# Editing a minibinder against a Microbacterium ArsR family transcriptional regulator

Target, an ArsR family transcriptional regulator from Microbacterium: MRSAAERTGRVRLDDTFAASLPFSLMAALQNGADLEFRTLRRVLDCEGRSLSGAIGQLQRVGYVFARRVSFGEVPGTWISATPRGRVAFDDHLAALREIASDAPPSR

Starting binder: SLSLAGIYHFIMDAVLEEKRKGERDPREIVRKVKERLREKFEKRGADPEVLSEALSFVPRFVRYL

Backbone model:
């Protein structure tokens, strides 16, 4: 998807996804996934501090939703992508594919 | 596993990093990013054909970024 300001040929990349962990986190949340923090740590093979930072960054731009729940004795934080985040990530992936194809952006 | 989107992202991130470091020569950016990509793939034992294709994307990303 392209803005009027970018009609002249530049694909639009989202700086939010420039770092690897925010990118990988959004990839893990595709297809409506709703994942608990410890599950995300295992899937992404990352430190909890780094994961918390990436979640916070994505929350601040409205791309993920995090909710805290208690079930019995163990609390959990569950993370999912918002509709805005899913669209933003899909647009970012499309921009990467356009660059890799070495083809002019099309309508 | 190595997804195509993950490869594109790695290349994009590496190109931008070289530019932030101040490298302005596109040919040097290509050389440095290819070197990083080879190191990444060799450590993971990746398929040589997949590596060859990934290396071919690097000049394209340098031109666009």
């Amino acid at each position: 998807m392209r803005s009027a300001a970018e009609r002249t040929g530049r694909v639009r990349l989202d700086d939010t996804f420039a770092a690897s962990l925010p990118f990988s986190l959004m990839a893990a949340l595709q297809n409506g996934a709703d994942l608990e923090f410890r599950t995300l740590r295992r899937v992404l093979d990352c430190e909890g501090r780094s994961l918390s930072g990436a979640i916070g960054q994505l929350q601040r731009v409205g791309y993920v939703f995090a909710r805290r729940v208690s079930f019995g004795e163990v609390p959990g934080t569950w993370i999912s992508a918002t509709p805005r985040g899913r669209v933003a990530f899909d647009d970012h992936l499309a921009a990467l594919r356009e660059i890799a194809s070495d083809a002019p952006p099309s309508r | 596993s190595l997804s195509l989107a993950g490869i594109y992202h790695f290349i994009m991130d590496a190109v931008l990093e070289e530019k932030r470091k101040g490298e302005r020569d596109p040919r040097e950016i290509v050389r440095k990013v290819k070197e990083r990509l080879r190191e990444k793939f060799e450590k993971r034992g990746a398929d040589p054909e997949v590596l060859s294709e990934a290396l071919s994307f690097v000049p394209r990303f340098v031109r666009y970024l």

Every structure and binding effect described here came from computational prediction rather than laboratory measurement.

## Phe57 to Ile, Arg60 to Asp, Arg63 to Lys and Tyr64 to Val

The first mutant was predicted to bind far worse than the starting design, which remained the current lead. All four edits lay in the binder's third helix, where Phe57 had grazed target Ala100, Arg60 had hydrogen-bonded to the Ala100 backbone, Arg63 had formed a salt bridge with Asp102, and Tyr64 had rested on Ile99. No reliable pose emerged. An aspartate near the target's Asp102 may have been repelled, but that edit was not tested alone.

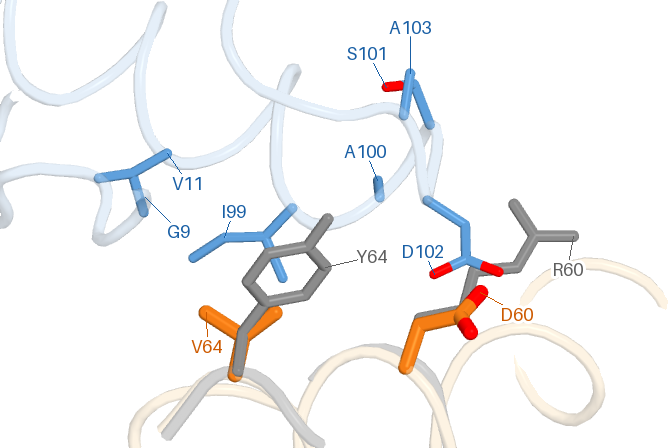
Tyr64 to Val and Arg60 to Asp overlaid on the earlier pose near target Ile99, Ala100 and Asp102, with old side chains gray, new ones orange and target residues blue. Dashes in these pictures mark polar contacts in a single prediction; the text follows the consensus of the predictions, so the two can differ.

## Ala5 to Ile

This edit left predicted binding about where it was and was not kept. In the binder's first helix, Ala5 had only brushed target Phe23, Leu93 and Leu96, whereas isoleucine packed against Leu93 and Arg97. Binder His9 gained a hydrogen bond to target Ser20 but stopped packing on Ala18.

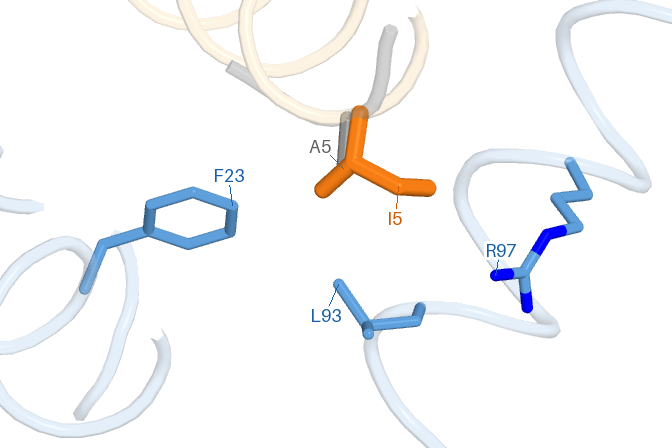
Ala5 to Ile beside target Phe23, Leu93 and Arg97.

## Arg60 to Lys

Lysine at this third-helix position favored binding in the model, and the mutant became the current lead. It kept arginine's hydrogen bond to the target's Ala100 backbone and its contact with Asp102, while adding packing on Ala100. The slimmer side chain perhaps fitted more closely without giving up positive charge. Elsewhere, binder His9 gained a hydrogen bond to target Ser20, and binder Met12 lost its packing on Leu13.

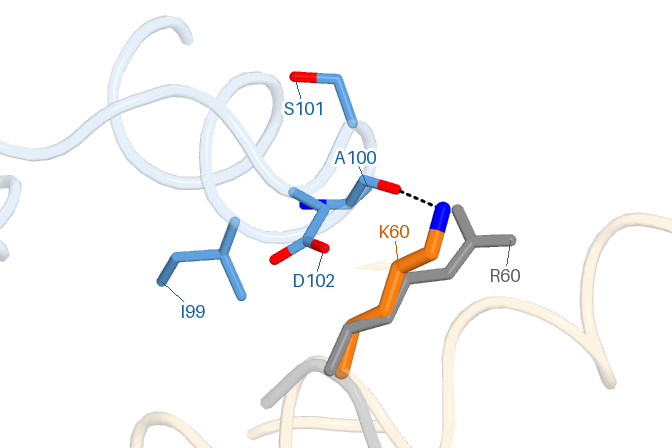
Arg60 to Lys beside target Ala100 and Asp102.

## His9 to Lys

This mutant was probably a far looser binder than the current lead, and was dropped. On the first helix, His9 had hydrogen-bonded to target Ser20 and packed against Ser20 and Phe23. With lysine, the model found no dependable pose. A flexible, charged chain presumably could not replace a compact ring that both packs and hydrogen-bonds.

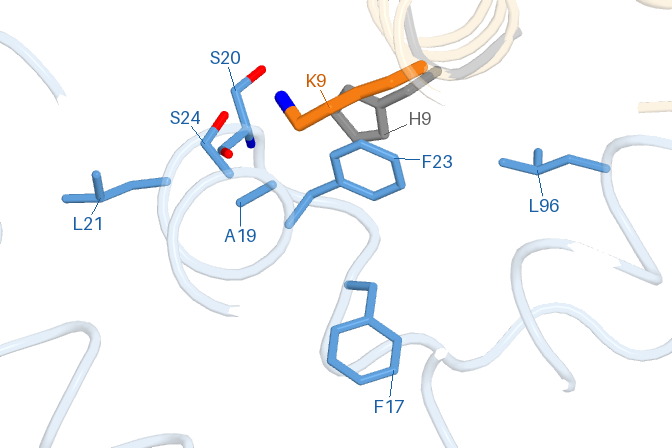
His9 to Lys overlaid on the earlier pose near target Ser20 and Phe23.

## Ala5 to Gly, His9 to Phe, Phe57 to Tyr and Arg63 to Glu

Modeling suggested that the binder lost affinity with these edits, so none was retained. Phe9 packed along target Ala18, Ala19, Ser20 and Phe23, but could not make histidine's hydrogen bond. Glu63 lost the salt bridge to target Asp102. Gly5 and Tyr57 made the same contacts as their predecessors, leaving the lost polar interactions as plausible causes.

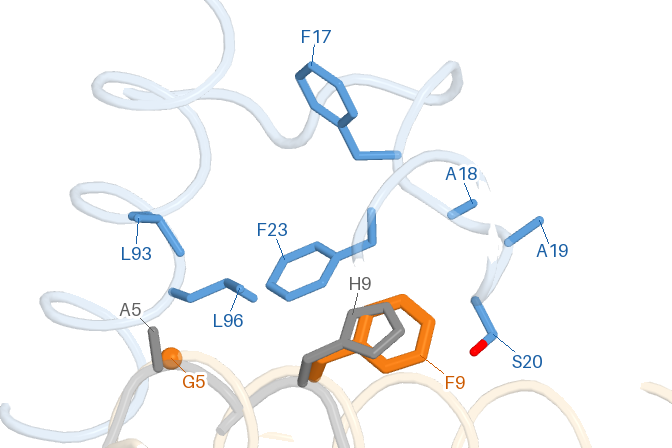
His9 to Phe and Ala5 to Gly near target Ala18, Ser20, Phe23 and Leu93.

## Leu4 to Glu, Ala5 to Ile, Tyr8 to Leu and Lys34 to Ser

This mutant was predicted to bind far better, and became the current lead with all four edits. Leu4 had made no lasting contact, but Glu4 packed on target Arg97 and formed a salt bridge with it. Ile5 settled against target Phe23, Phe89 and Leu93, a hydrophobic patch that alanine had scarcely reached. Leu8 kept tyrosine's packing on target Leu96 and Arg97 but gave up Ala100. Position 34, in the second helix, had no steady contact either way.

Charge pairing and fuller packing may both have helped, though no single edit could be credited. Ile5 alone had made little difference to the starting design.

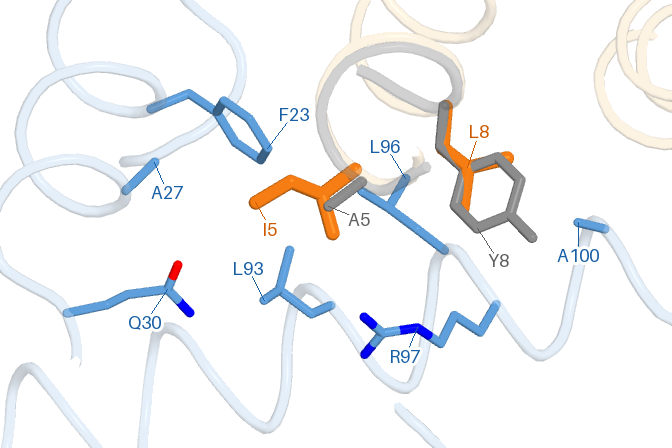
Ala5 to Ile and Tyr8 to Leu near target Phe23, Leu93, Leu96 and Arg97.

## Phe57 to Ile, Lys60 to Tyr, Arg63 to Tyr and Tyr64 to Glu

These third-helix edits weakened predicted binding and were set aside. Tyr60 still touched target Asp102 but lost the hydrogen bond to the Ala100 backbone, and Tyr63 lost the salt bridge. Ile57 only skimmed Ala100, where phenylalanine had packed, while Glu64 stayed against Ile99. Removing positive charge near the target's Asp102 was a likely contributor.

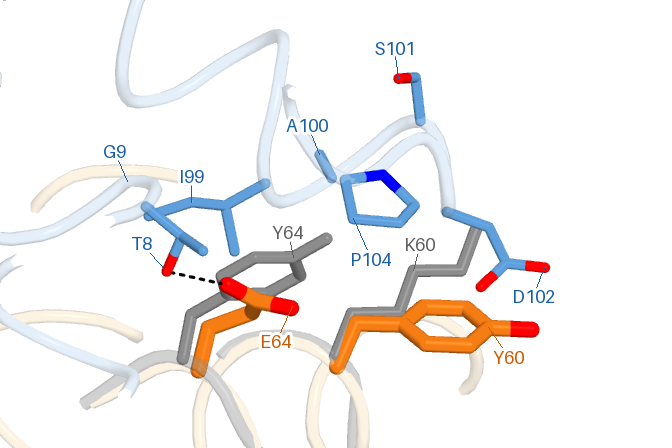
Tyr64 to Glu and Lys60 to Tyr near target Ile99, Ala100 and Asp102.

## Phe57 to Trp

Tryptophan had a neutral influence on modeled binding, so the current lead kept Phe57. Both rings packed on target Ala100, and the extra bulk found no new partner. Elsewhere, binder Met12 lost its packing on target Ala18.

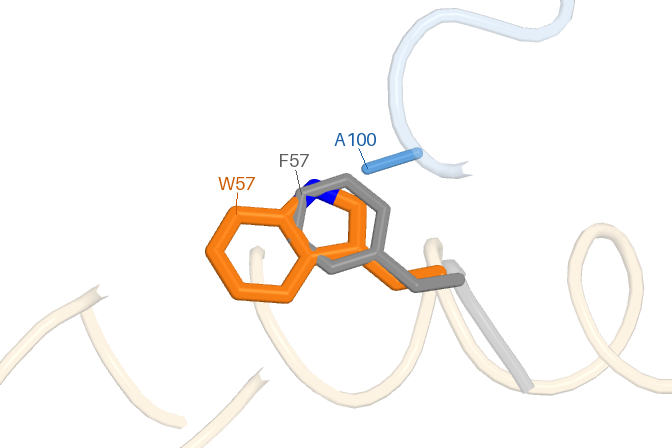
Phe57 to Trp beside target Ala100.

## Glu4 to Asp, His9 to Arg, Arg63 to Ala and Leu65 to Ala

The prediction was for far looser binding than the current lead, and the mutant was discarded without a trustworthy pose. The edits disturbed the binder's salt bridges to target Arg97 and Asp102, along with its hydrogen bond to Ser20. Terminal Leu65 had merely brushed target Leu13. Arginine at position 9 echoed the earlier lysine, though here the blame could not be assigned.

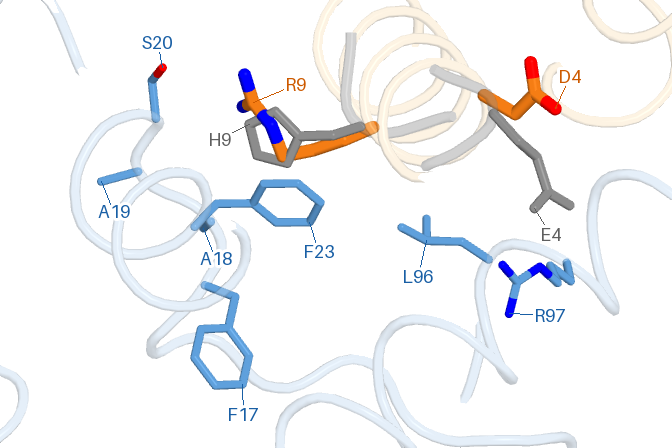
His9 to Arg and Glu4 to Asp near target Ser20, Phe23 and Arg97.

## Met12 to Thr

Modeling suggested a large loss of affinity, and the edit was rejected. Met12 had extended from the first helix to pack on target Ala18 and Leu96, whereas threonine only grazed Leu13 and Leu96. The site appeared to need a long, nonpolar side chain.

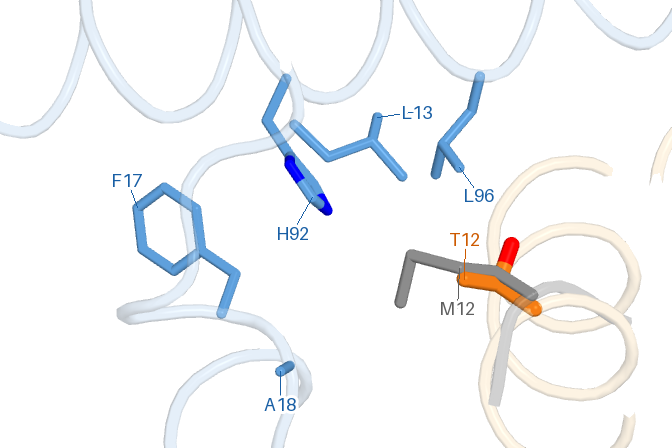
Met12 to Thr near target Leu13, Ala18 and Leu96.

## Asp13 to Thr, Phe61 to Ala, Arg63 to Glu and Leu65 to Val

This mutant was expected to bind far worse, gave no credible pose and went no further. Binder Phe61 had covered target Leu96, Ile99 and Ala100, a surface alanine is too small to span. Glu63 replaced the partner of target Asp102 with a like charge. Binder Asp13 and Leu65 had made only glancing contacts, so their edits seemed less likely causes.

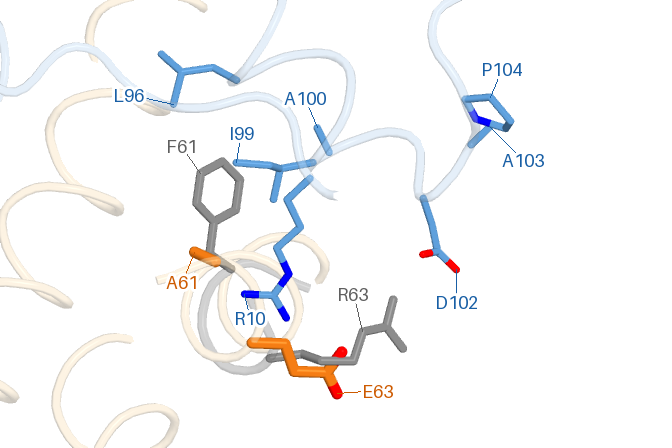
Phe61 to Ala and Arg63 to Glu near target Leu96, Ile99, Ala100 and Asp102.

## Glu49 to Ala

This third-helix edit left computed binding essentially unchanged and was not adopted. Neither side chain made steady contact with the target. Binder Tyr64 picked up a hydrogen bond to the backbone of target Val11, with no evident benefit.

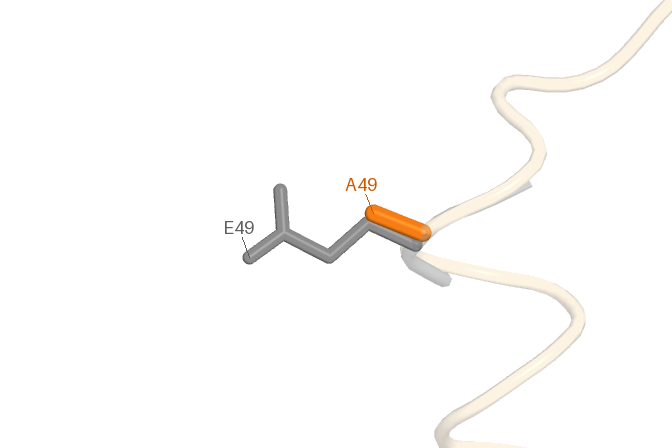
Glu49 to Ala, with no target residue near enough to be drawn.

## Phe61 to Ile

Isoleucine at this third-helix position strongly disfavored binding in the model, so Phe61 stayed. The ring had packed on target Leu96, Ile99 and Ala100, and without it no convincing pose remained. Since isoleucine is also hydrophobic, the ring's size and flat shape probably mattered.

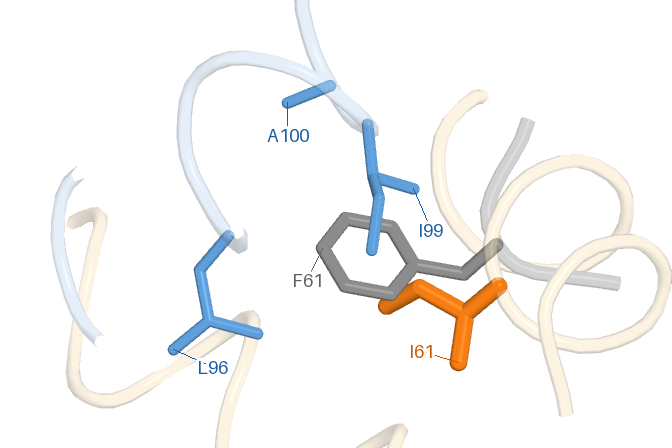
Phe61 to Ile beside target Leu96, Ile99 and Ala100.

## Glu4 to Leu, Ile5 to Val, Met12 to Glu and Phe57 to Val

This mutant was probably far looser than the current lead and was abandoned. Leu4 lost the salt bridge to target Arg97, and Val5 held Leu93 but no longer packed on Phe23 or Phe89. Glu12 kept Leu96 and hydrogen-bonded to target His92 but lost Ala18, while Val57 still packed on Ala100. Binder His9 lost its hydrogen bond to target Ser20, and binder Tyr64 gained packing on Val11. The new contacts apparently could not offset the losses.

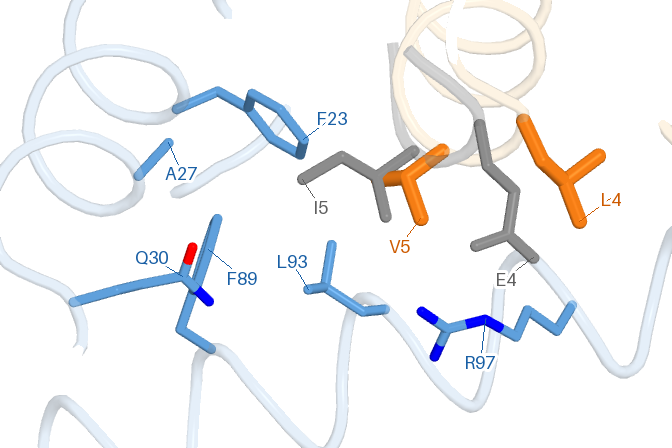
Ile5 to Val and Glu4 to Leu near target Phe23, Phe89, Leu93 and Arg97.

## Lys43 to Ala

Modeling suggested that the binder retained its affinity, and the current lead stood. This second-helix position had no lasting target contact with either residue. Binder His9 added packing on target Ala18, to no clear effect.

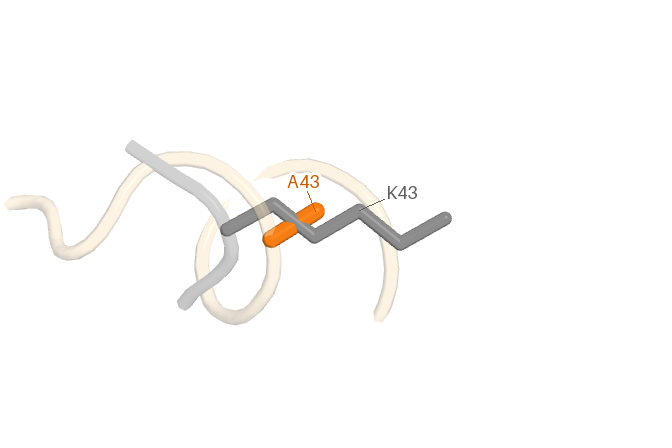
Lys43 to Ala, with no target residue close enough to appear.

## Glu4 to Asp, Ile5 to Asn, Met12 to Lys and Phe57 to Leu

This mutant was predicted to bind far worse, had no reliable pose and was not kept. The edits shortened the partner of target Arg97 and replaced the ring on Ala100. They also put polar or charged groups where binder Ile5 and Met12 had covered hydrophobic target residues, including Leu93 and Leu96. That mismatch was a plausible cause, although the effects could not be separated.

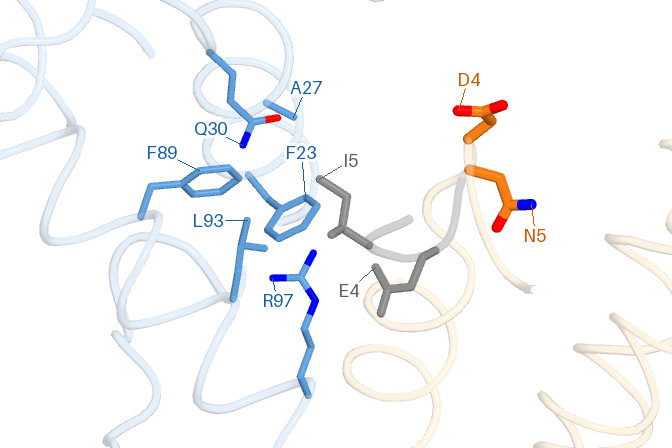
Ile5 to Asn and Glu4 to Asp overlaid on the earlier pose near target Phe23, Phe89, Leu93 and Arg97.

## The final design and what the target wants

The best design combined Arg60 to Lys with Leu4 to Glu, Ala5 to Ile, Tyr8 to Leu and Lys34 to Ser. It had a confidently modeled interface and was predicted to bind far better than the start.

Final binder: SLSEIGILHFIMDAVLEEKRKGERDPREIVRKVSERLREKFEKRGADPEVLSEALSFVPKFVRYL

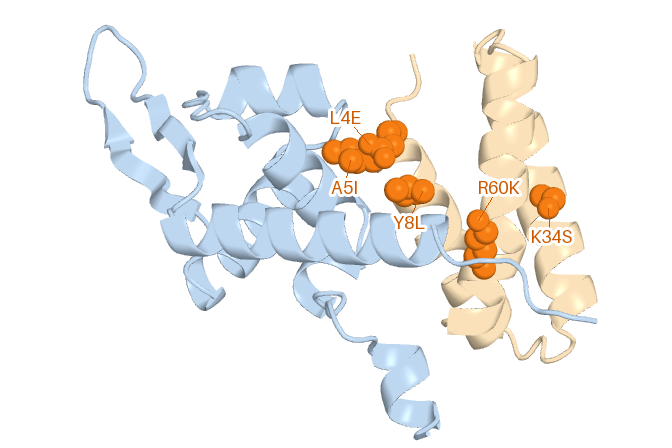
The whole final complex, with the target pale blue, the binder pale orange and side chains that differ from the start as orange spheres.

The predictions favored a hydrophobic center supplied by the binder's first and third helices. Single edits argued most clearly for a long nonpolar Met12 against target Ala18 and Leu96, an aromatic Phe61 over Leu96, Ile99 and Ala100, and a hydrogen-bonding His9 ring at Ser20 and Phe23. Binder Ile5 on target Phe23, Phe89 and Leu93, and Leu8 on Leu96 and Arg97, were favored only as part of a combination. Position 57 accepted phenylalanine or tryptophan against target Ala100, and Tyr64 covered Ile99.

Around this center, the predictions favored complementary charges: binder Glu4 for target Arg97, and Lys60 and Arg63 near Asp102, with Lys60 also bonding to the Ala100 backbone. Of these, only lysine's advantage was shown in isolation. The predictions disfavored smaller side chains at binder positions 12 and 61, long positive ones at 9, and combinations that stripped positive charge from 60 or 63. Alanine at positions 43 and 49, off the interface, offered no predicted gain.